# Fitting a minibinder to a bacterial transcriptional repressor

A surface that mixes arginines with aliphatic and aromatic side chains poses an awkward chemical problem. Covering its nonpolar groups is favorable, but stripping water from the charges beside them has a cost. The target here, a transcriptional repressor from the candidate phyla of bacteria, presents such a site across its helices and the neighboring strands and loops.

The target sequence, which may be one domain of the protein: MKRFFSKKEGMSTLAKIWEDHLRARGYRLTKARRAVLETMASETGHRTPEEIHRQARWRYRKLGLVTVYRTLALLERLNLVQRVHQGKMRCHSFAAVRLEKGHHHQLICRTCGHVEEFPDCALDRTLRKLQARTGFAIESHHLEVVGQCPKCQ

The starting 94-residue minibinder: GNEEKVKLRFTFKVPVKYKGKLKRITAKARVWEEDGLINAIISLRLDGKKVIYVYVYKGDRWELFYVSNPSEESISIIDKLQKIVARKYKKLLQ

Every structure and outcome here is a computed prediction, and no binding has been measured. Each candidate is made from the best design so far, called the parent, and compared with it.

## E4D+W32F+P70A

In the starting binder, loop residue E4 forms a salt bridge with target R70, strand residue W32 lies against target V66 and R70, and loop residue P70 meets target M89 and C91. How does E4D+W32F+P70A fare against the start?

It is predicted to fare better and becomes the parent. D4 has no steady contact, F32 keeps the tryptophan's partners, and A70 touches only target M89. Binder E34 gains a salt bridge with target R28, which may contribute, but no single mutation can be credited.

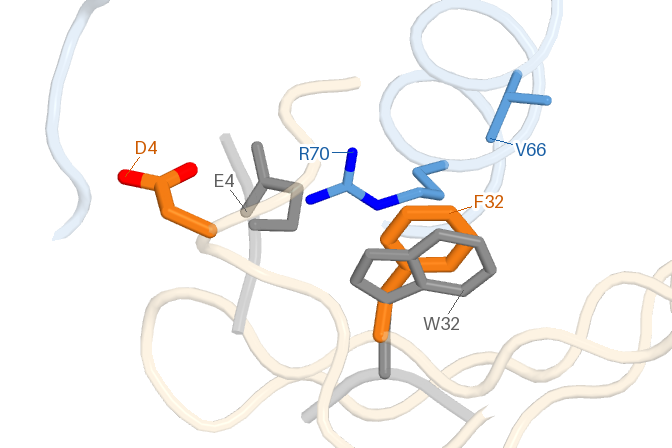
W32F and E4D are shown near target V66 and R70, with old side chains gray, new ones orange and target residues blue. The close-ups each come from a single predicted structure, whose polar contacts are dashed; the text follows the consensus of the predictions, so the two can differ.

## L64K

Binder L64, on the fifth strand, only grazes target R83 and R90. Should L64K be avoided?

Yes, predicted binding drops sharply, and the parent stays. The candidate cannot be placed reliably on the target. A plausible reason is that lysine brings a positive charge close to those arginines.

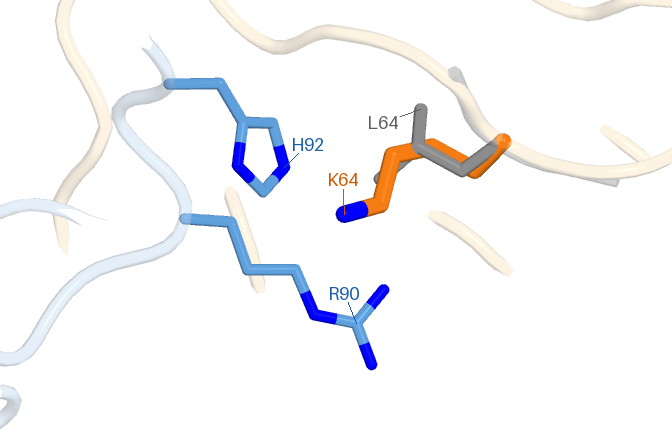
L64K is laid onto the parent's pose beside target R90 and H92.

## G36S

Binder G36 sits in a loop, in slight contact with target R77. Is G36S a help, a hindrance, or neither?

It is a predicted help and is carried forward. Serine touches target R77 just as lightly, so the contacts do not explain the gain. It may restrict a loop that glycine leaves flexible.

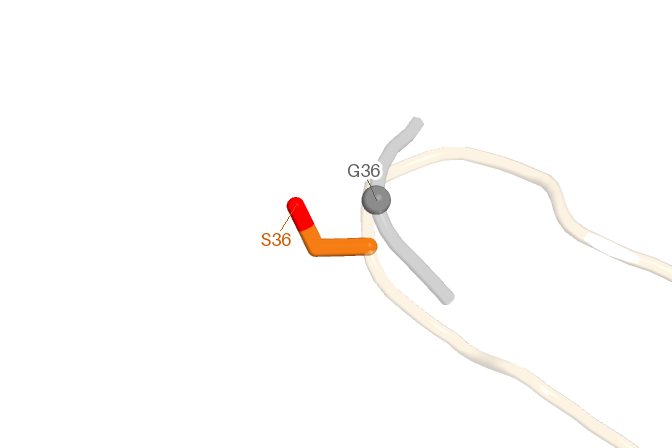
G36S is shown with no target residue close enough to draw.

## N2L+F32M+A70P

Near the binder's amino terminus, N2 hydrogen-bonds to target T67 and R70. Binder F32 rests on target V66 and R70, and binder A70 on target M89. How does N2L+F32M+A70P compare with the parent?

It fares about equally in the prediction and is not kept. L2 merely brushes target T67, M32 retains only target R70, and P70 adds target C91. Elsewhere, binder D35 gains a salt bridge and a hydrogen bond with target R28, and binder L37 reaches target Y27. The gains may offset the losses.

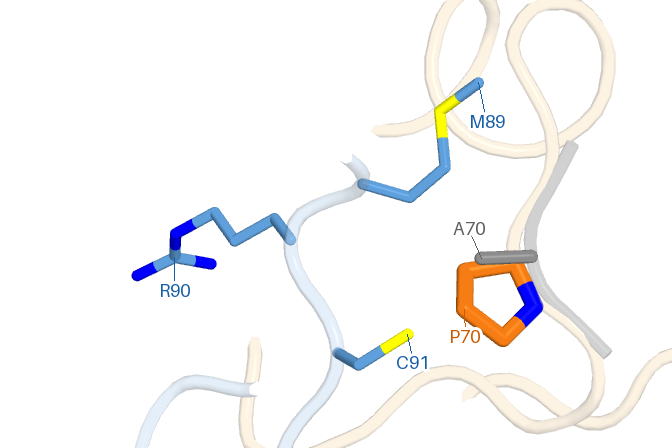
A70P is shown with target M89, R90 and C91.

## F32Q+V56A

Binder F32 covers target V66 and R70, while V56, on the binder's fourth strand, just reaches target A73. Is F32Q+V56A a pair to avoid?

Yes, modelled binding is far worse, with no dependable pose, and the pair is dropped. Both mutations remove nonpolar surface, which could weaken the interface or the binder's own sheet. This candidate cannot separate their effects.

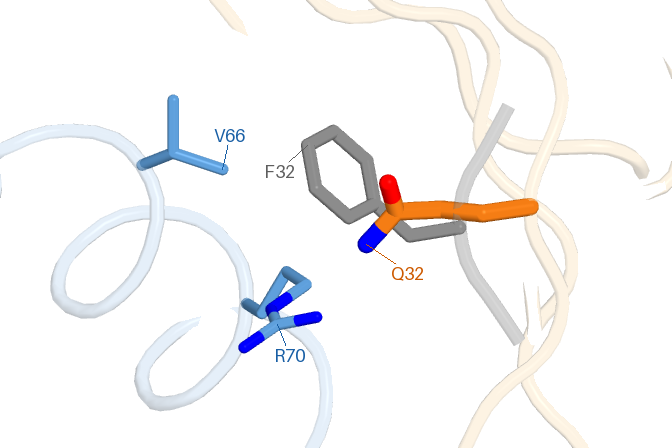
F32Q is shown with target V66 and R70.

## F32D

Here the binder's F32 ring, lying against target V66 and R70, gives way to a small acid. What is your verdict on F32D: help, hindrance, or neither?

Neither, really: predicted binding is about the same, and F32 stays. D32 forms a salt bridge with target R70, apparently compensating for the lost packing. Binder E34 now leans on target R33, while binder R30 comes near the like charge of target R70. Position 32 evidently does not require a ring.

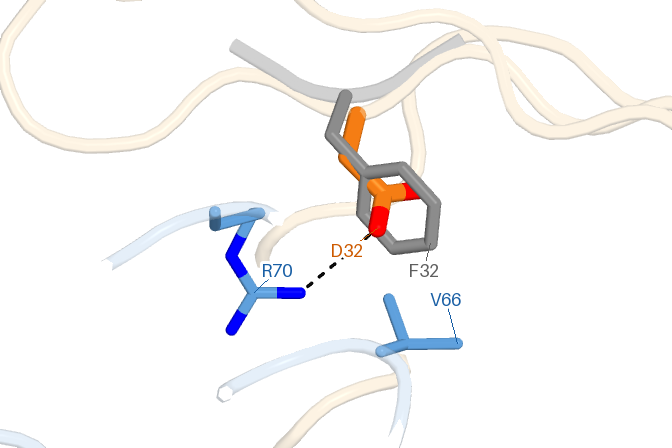
F32D is shown with target V66 and R70.

## F32D+I41E+F65M

Binder F32 and third-strand I41 both contact target V66 and R70, with I41 also meeting target Y69. On the fifth strand, binder F65 nestles among target L72, A73, E76, R83 and F94. How does F32D+I41E+F65M fare?

It is predicted to fare far worse and is discarded, with no trustworthy placement on the target. Since F32D alone is neutral, suspicion falls on burying a charge at 41, losing the ring at 65, or crowding acids together on the sheet.

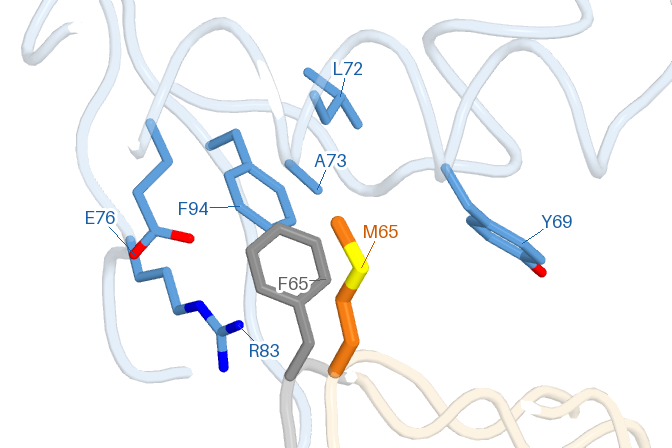
F65M is shown among target Y69, L72, A73, E76, R83 and F94.

## L37A+F65E

Binder L37, on the third strand, lies against target L74 and R77, and binder F65 occupies the patch around target L72 and F94. Should L37A+F65E be avoided?

Yes, computed binding falls steeply, so the parent stands. The binder takes a different pose, in which A37 grazes target R70 and E65 forms a salt bridge with it. That ion pair seems a poor substitute for the hydrophobic side chains removed.

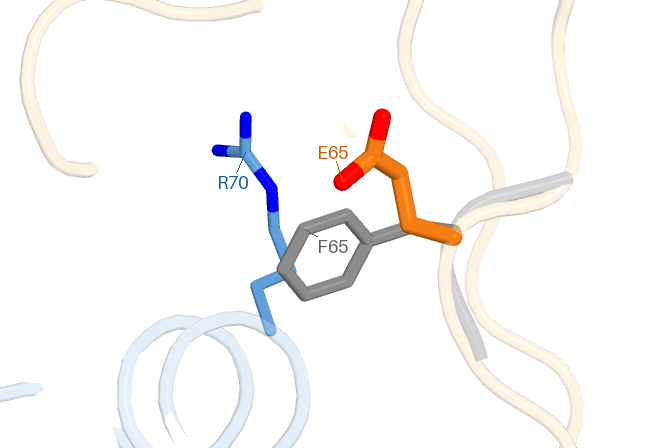
F65E is shown near target R70, with the parent laid onto the new pose.

## F32W+I52T+A70S

On the binder's fourth strand, I52 touches target Y69. Binder F32 meets target V66 and R70, and binder A70 meets target M89. Does F32W+I52T+A70S help, hinder, or do neither?

Neither, according to the prediction, and the parent is retained. W32 and T52 keep the same partners, while S70 adds target C91. With the contacts largely preserved, these positions appear to tolerate some change in size and polarity.

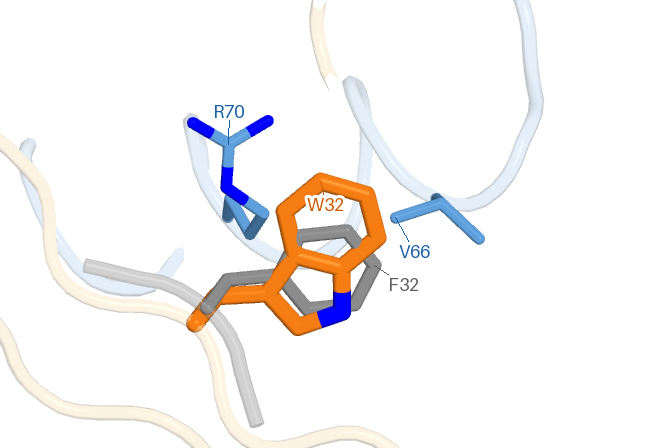
F32W is shown with target V66 and R70.

## Y66A+A70E

Binder Y66, on the fifth strand, fits against target P49, E50, Y69 and H92 and hydrogen-bonds to E50. Binder A70 touches target M89. How does Y66A+A70E measure up to the parent?

It is predicted to fare worse and is set aside. A66 retains only target Y69. E70 contacts target M89, R90 and C91 and hydrogen-bonds to the R90 backbone, while binder I52 picks up target L65. These additions probably fail to repay the loss of tyrosine's ring and hydroxyl.

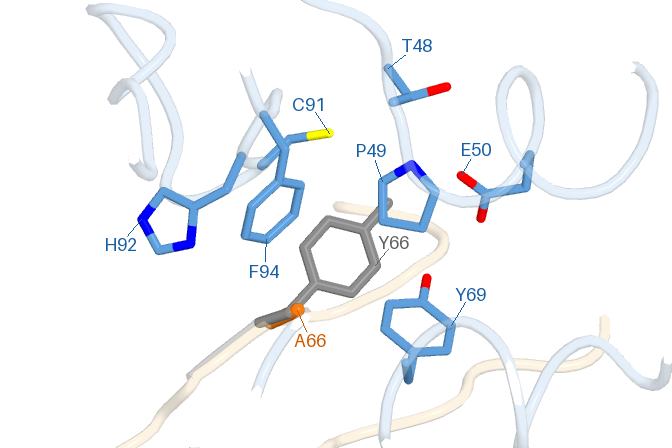
Y66A is shown with target residues including P49, E50, Y69 and H92.

## F32Y+N39T+I41K

Binder F32 and I41 share target V66 and R70, and I41 also reaches target Y69. Nearby on the third strand, binder N39 skims target R70 and A73. Would you avoid F32Y+N39T+I41K?

The prediction says yes: binding drops, and the parent remains. Y32 keeps the ring's contacts and T39 still skims target R70, but K41 holds only target V66. Lysine may be repelled by target R70, although its effect is not isolated.

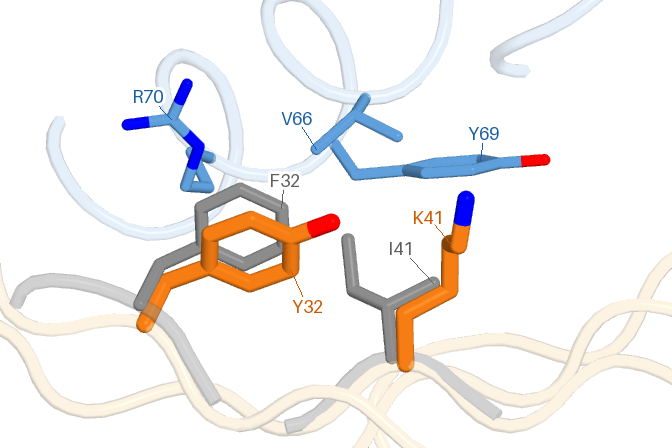
F32Y and I41K are shown with target V66, Y69 and R70.

## L37D+A70K

Binder L37 rests against target L74 and R77, and binder A70 against target M89. Is L37D+A70K a help, a hindrance, or neither?

It is a large predicted hindrance and is not kept. No reliable pose emerges. Aspartate is probably a poor partner for target L74, and lysine may be unwelcome near target R90, so either could be responsible.

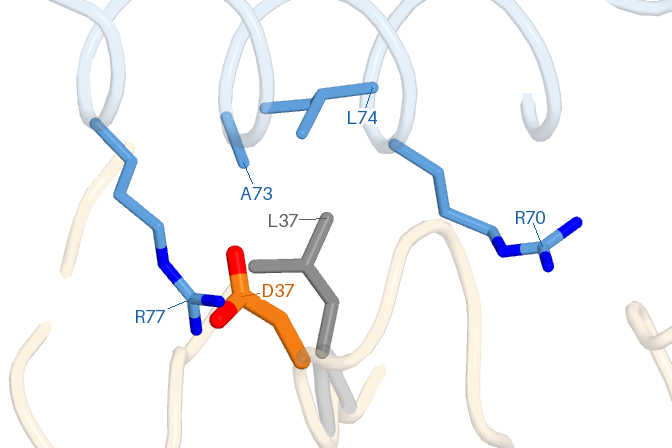
L37D is laid onto the parent's pose beside target R70, A73, L74 and R77.

## S68N

Binder S68, in the loop after the fifth strand, makes glancing contact with target E50 and Y69. How does S68N fare beside the parent?

Predicted binding is about equal, so serine stays. N68 touches the same residues just as faintly. Exchanging small, neutral polar side chains here seems to alter little.

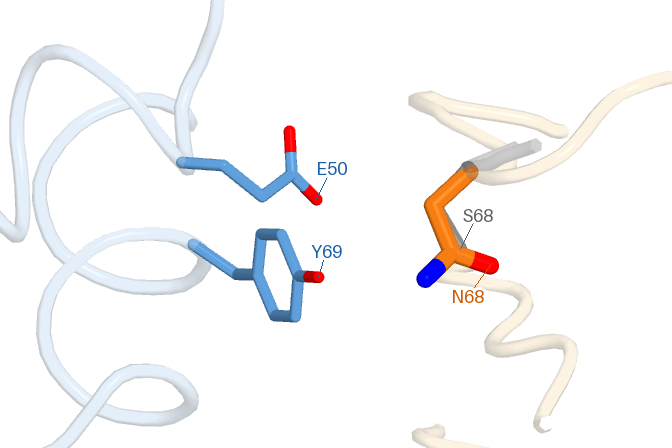
S68N is shown with target E50 and Y69.

## Y66I

Binder Y66 sets its ring against target P49, E50, Y69 and H92, with a hydrogen bond to E50. Should Y66I be avoided?

Yes, predicted binding is far weaker, and tyrosine stays. I66 touches target Y69 and F94 but loses the other partners, and binder L64 loses its backbone hydrogen bond to target R83. New contacts from binder E34 to target R33 and binder D35 to target R28 do not compensate. Hydrophobicity alone appears insufficient at 66, where tyrosine's reach, flat shape and hydroxyl probably matter.

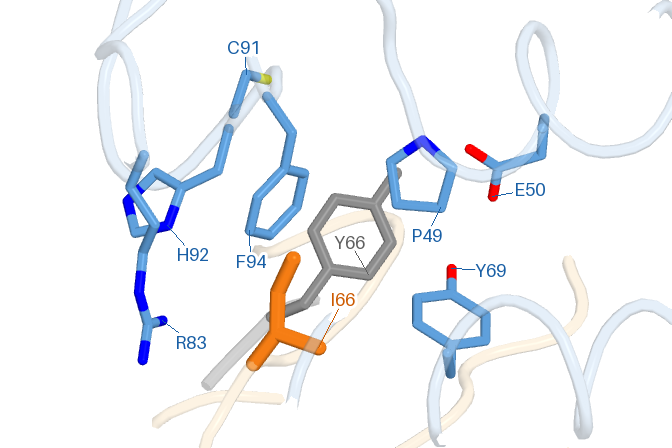
Y66I is shown with target residues including P49, E50, Y69, H92 and F94.

## R30L

On the binder's second strand, R30 only just reaches target V66. What is your verdict on R30L?

It is predicted to be neither help nor hindrance and is left behind. L30 makes no lasting contact with the target, suggesting that this position contributes little to the interface.

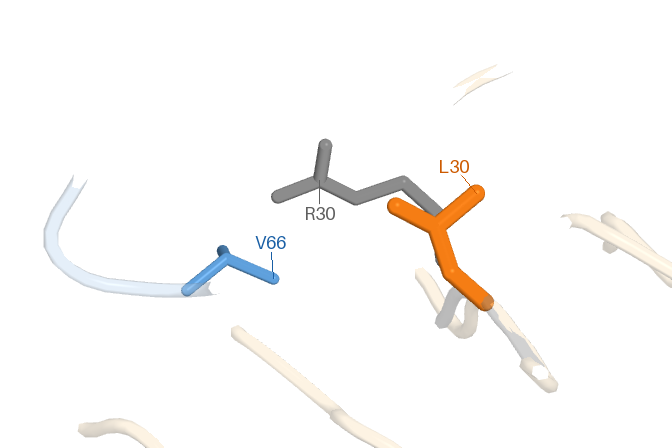
R30L is shown with target V66.

## K5E

Binder K5, in the amino-terminal loop, lightly touches target R70. How does reversing its charge with K5E compare with the parent?

The two fare about equally in the prediction, so K5 stays. E5 forms a salt bridge with target R28, but a loop's ion pair may gain little over leaving both charges in water.

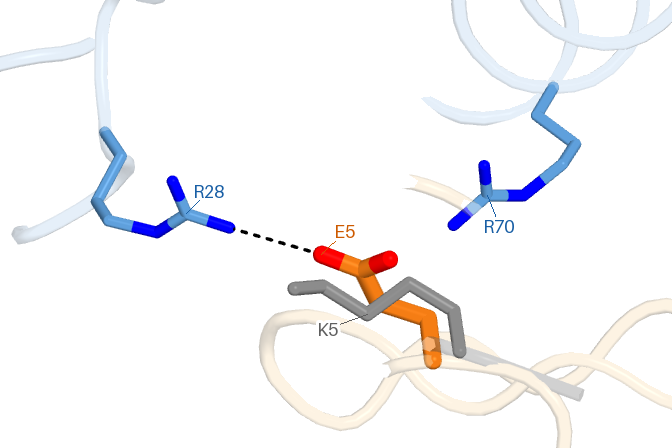
K5E is shown with target R28 and R70.

## S36N+F65L+I75R

Binder S36 brushes target R77, binder F65 sits among target L72, A73, E76, R83 and F94, and I75 on the binder's helix meets target M89. Is S36N+F65L+I75R one to avoid?

Yes, modelled binding falls a long way, and the parent is unchanged. In the altered pose, L65 lies on target Y69 and R70, while N36 and R75 have no steady partners. Leucine may fill phenylalanine's site poorly, though the other mutations could share the blame.

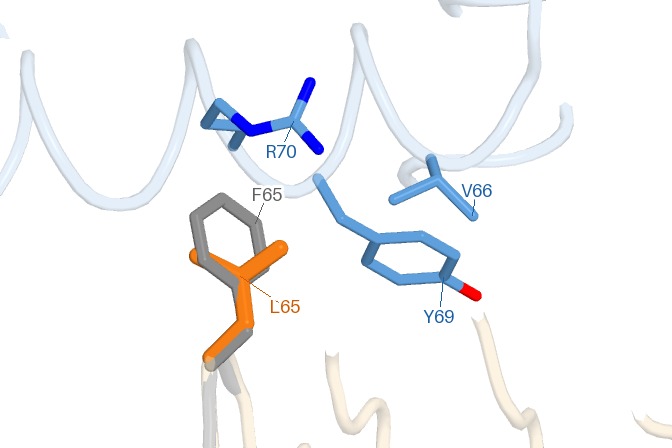
F65L is shown near target V66, Y69 and R70, with the parent laid onto the new pose.

## D35E+L64F

Binder loop residue D35 leans on target Y27 and forms a salt bridge with target R33. Binder L64 makes a backbone hydrogen bond to target R83. Is D35E+L64F a help, a hindrance, or neither?

It is a predicted help, and both mutations are kept. E35 preserves aspartate's contacts and adds a salt bridge with target R28 and a hydrogen bond to its backbone. F64 only grazes target R83 and H92, and binder I75 loses target M89. Glutamate's longer reach is a plausible explanation, but neither mutation is tested alone.

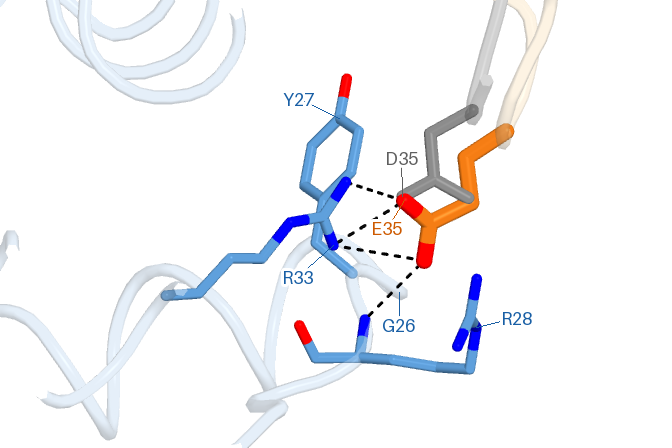
D35E is shown with target G26, Y27, R28 and R33.

## The resulting design and what the target asks of it

The best design overall carries E4D+W32F+D35E+G36S+L64F+P70A. It is predicted to bind far better than the start, and its interface is modelled with confidence.

Its sequence: GNEDKVKLRFTFKVPVKYKGKLKRITAKARVFEEESLINAIISLRLDGKKVIYVYVYKGDRWEFFYVSNASEESISIIDKLQKIVARKYKKLLQ

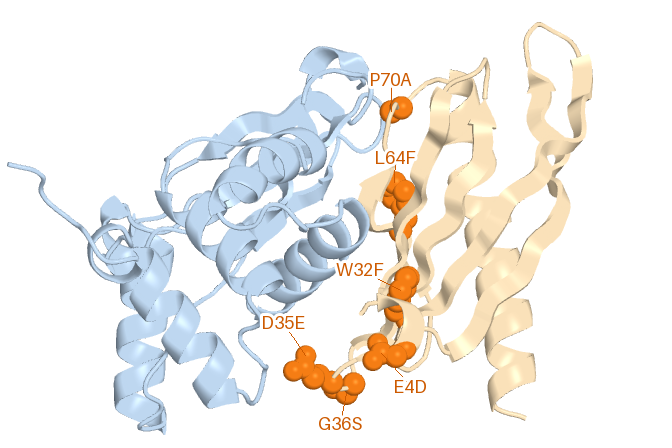
The final complex is shown with the target pale blue, the binder pale orange and side chains that differ from the start as orange spheres.

The predictions favor adjacent aromatic residues on the binder's fifth strand. F65 fills the patch formed by target L72, A73, E76, R83 and F94 and makes a backbone hydrogen bond to R83. Y66 lies against target P49, Y69, H92 and F94 and hydrogen-bonds to target E50. Nonpolar binder L37 and I41 extend this surface toward target L74 and V66. The evidence is most direct for Y66, since positions 37, 41 and 65 change only alongside other mutations.

Beside this core, the predictions favor acids at binder 34 and 35, facing target R28, R33 and R70, and serine over glycine at 36. Binder positions 5, 30, 32 and 68 each tolerate a substitution, and an extra salt bridge does not guarantee a gain. The changes to avoid, on this computed evidence, are removing the ring at binder 65 or 66, putting a charge at 37 or 41, and placing lysine at 64, close to the target's arginines.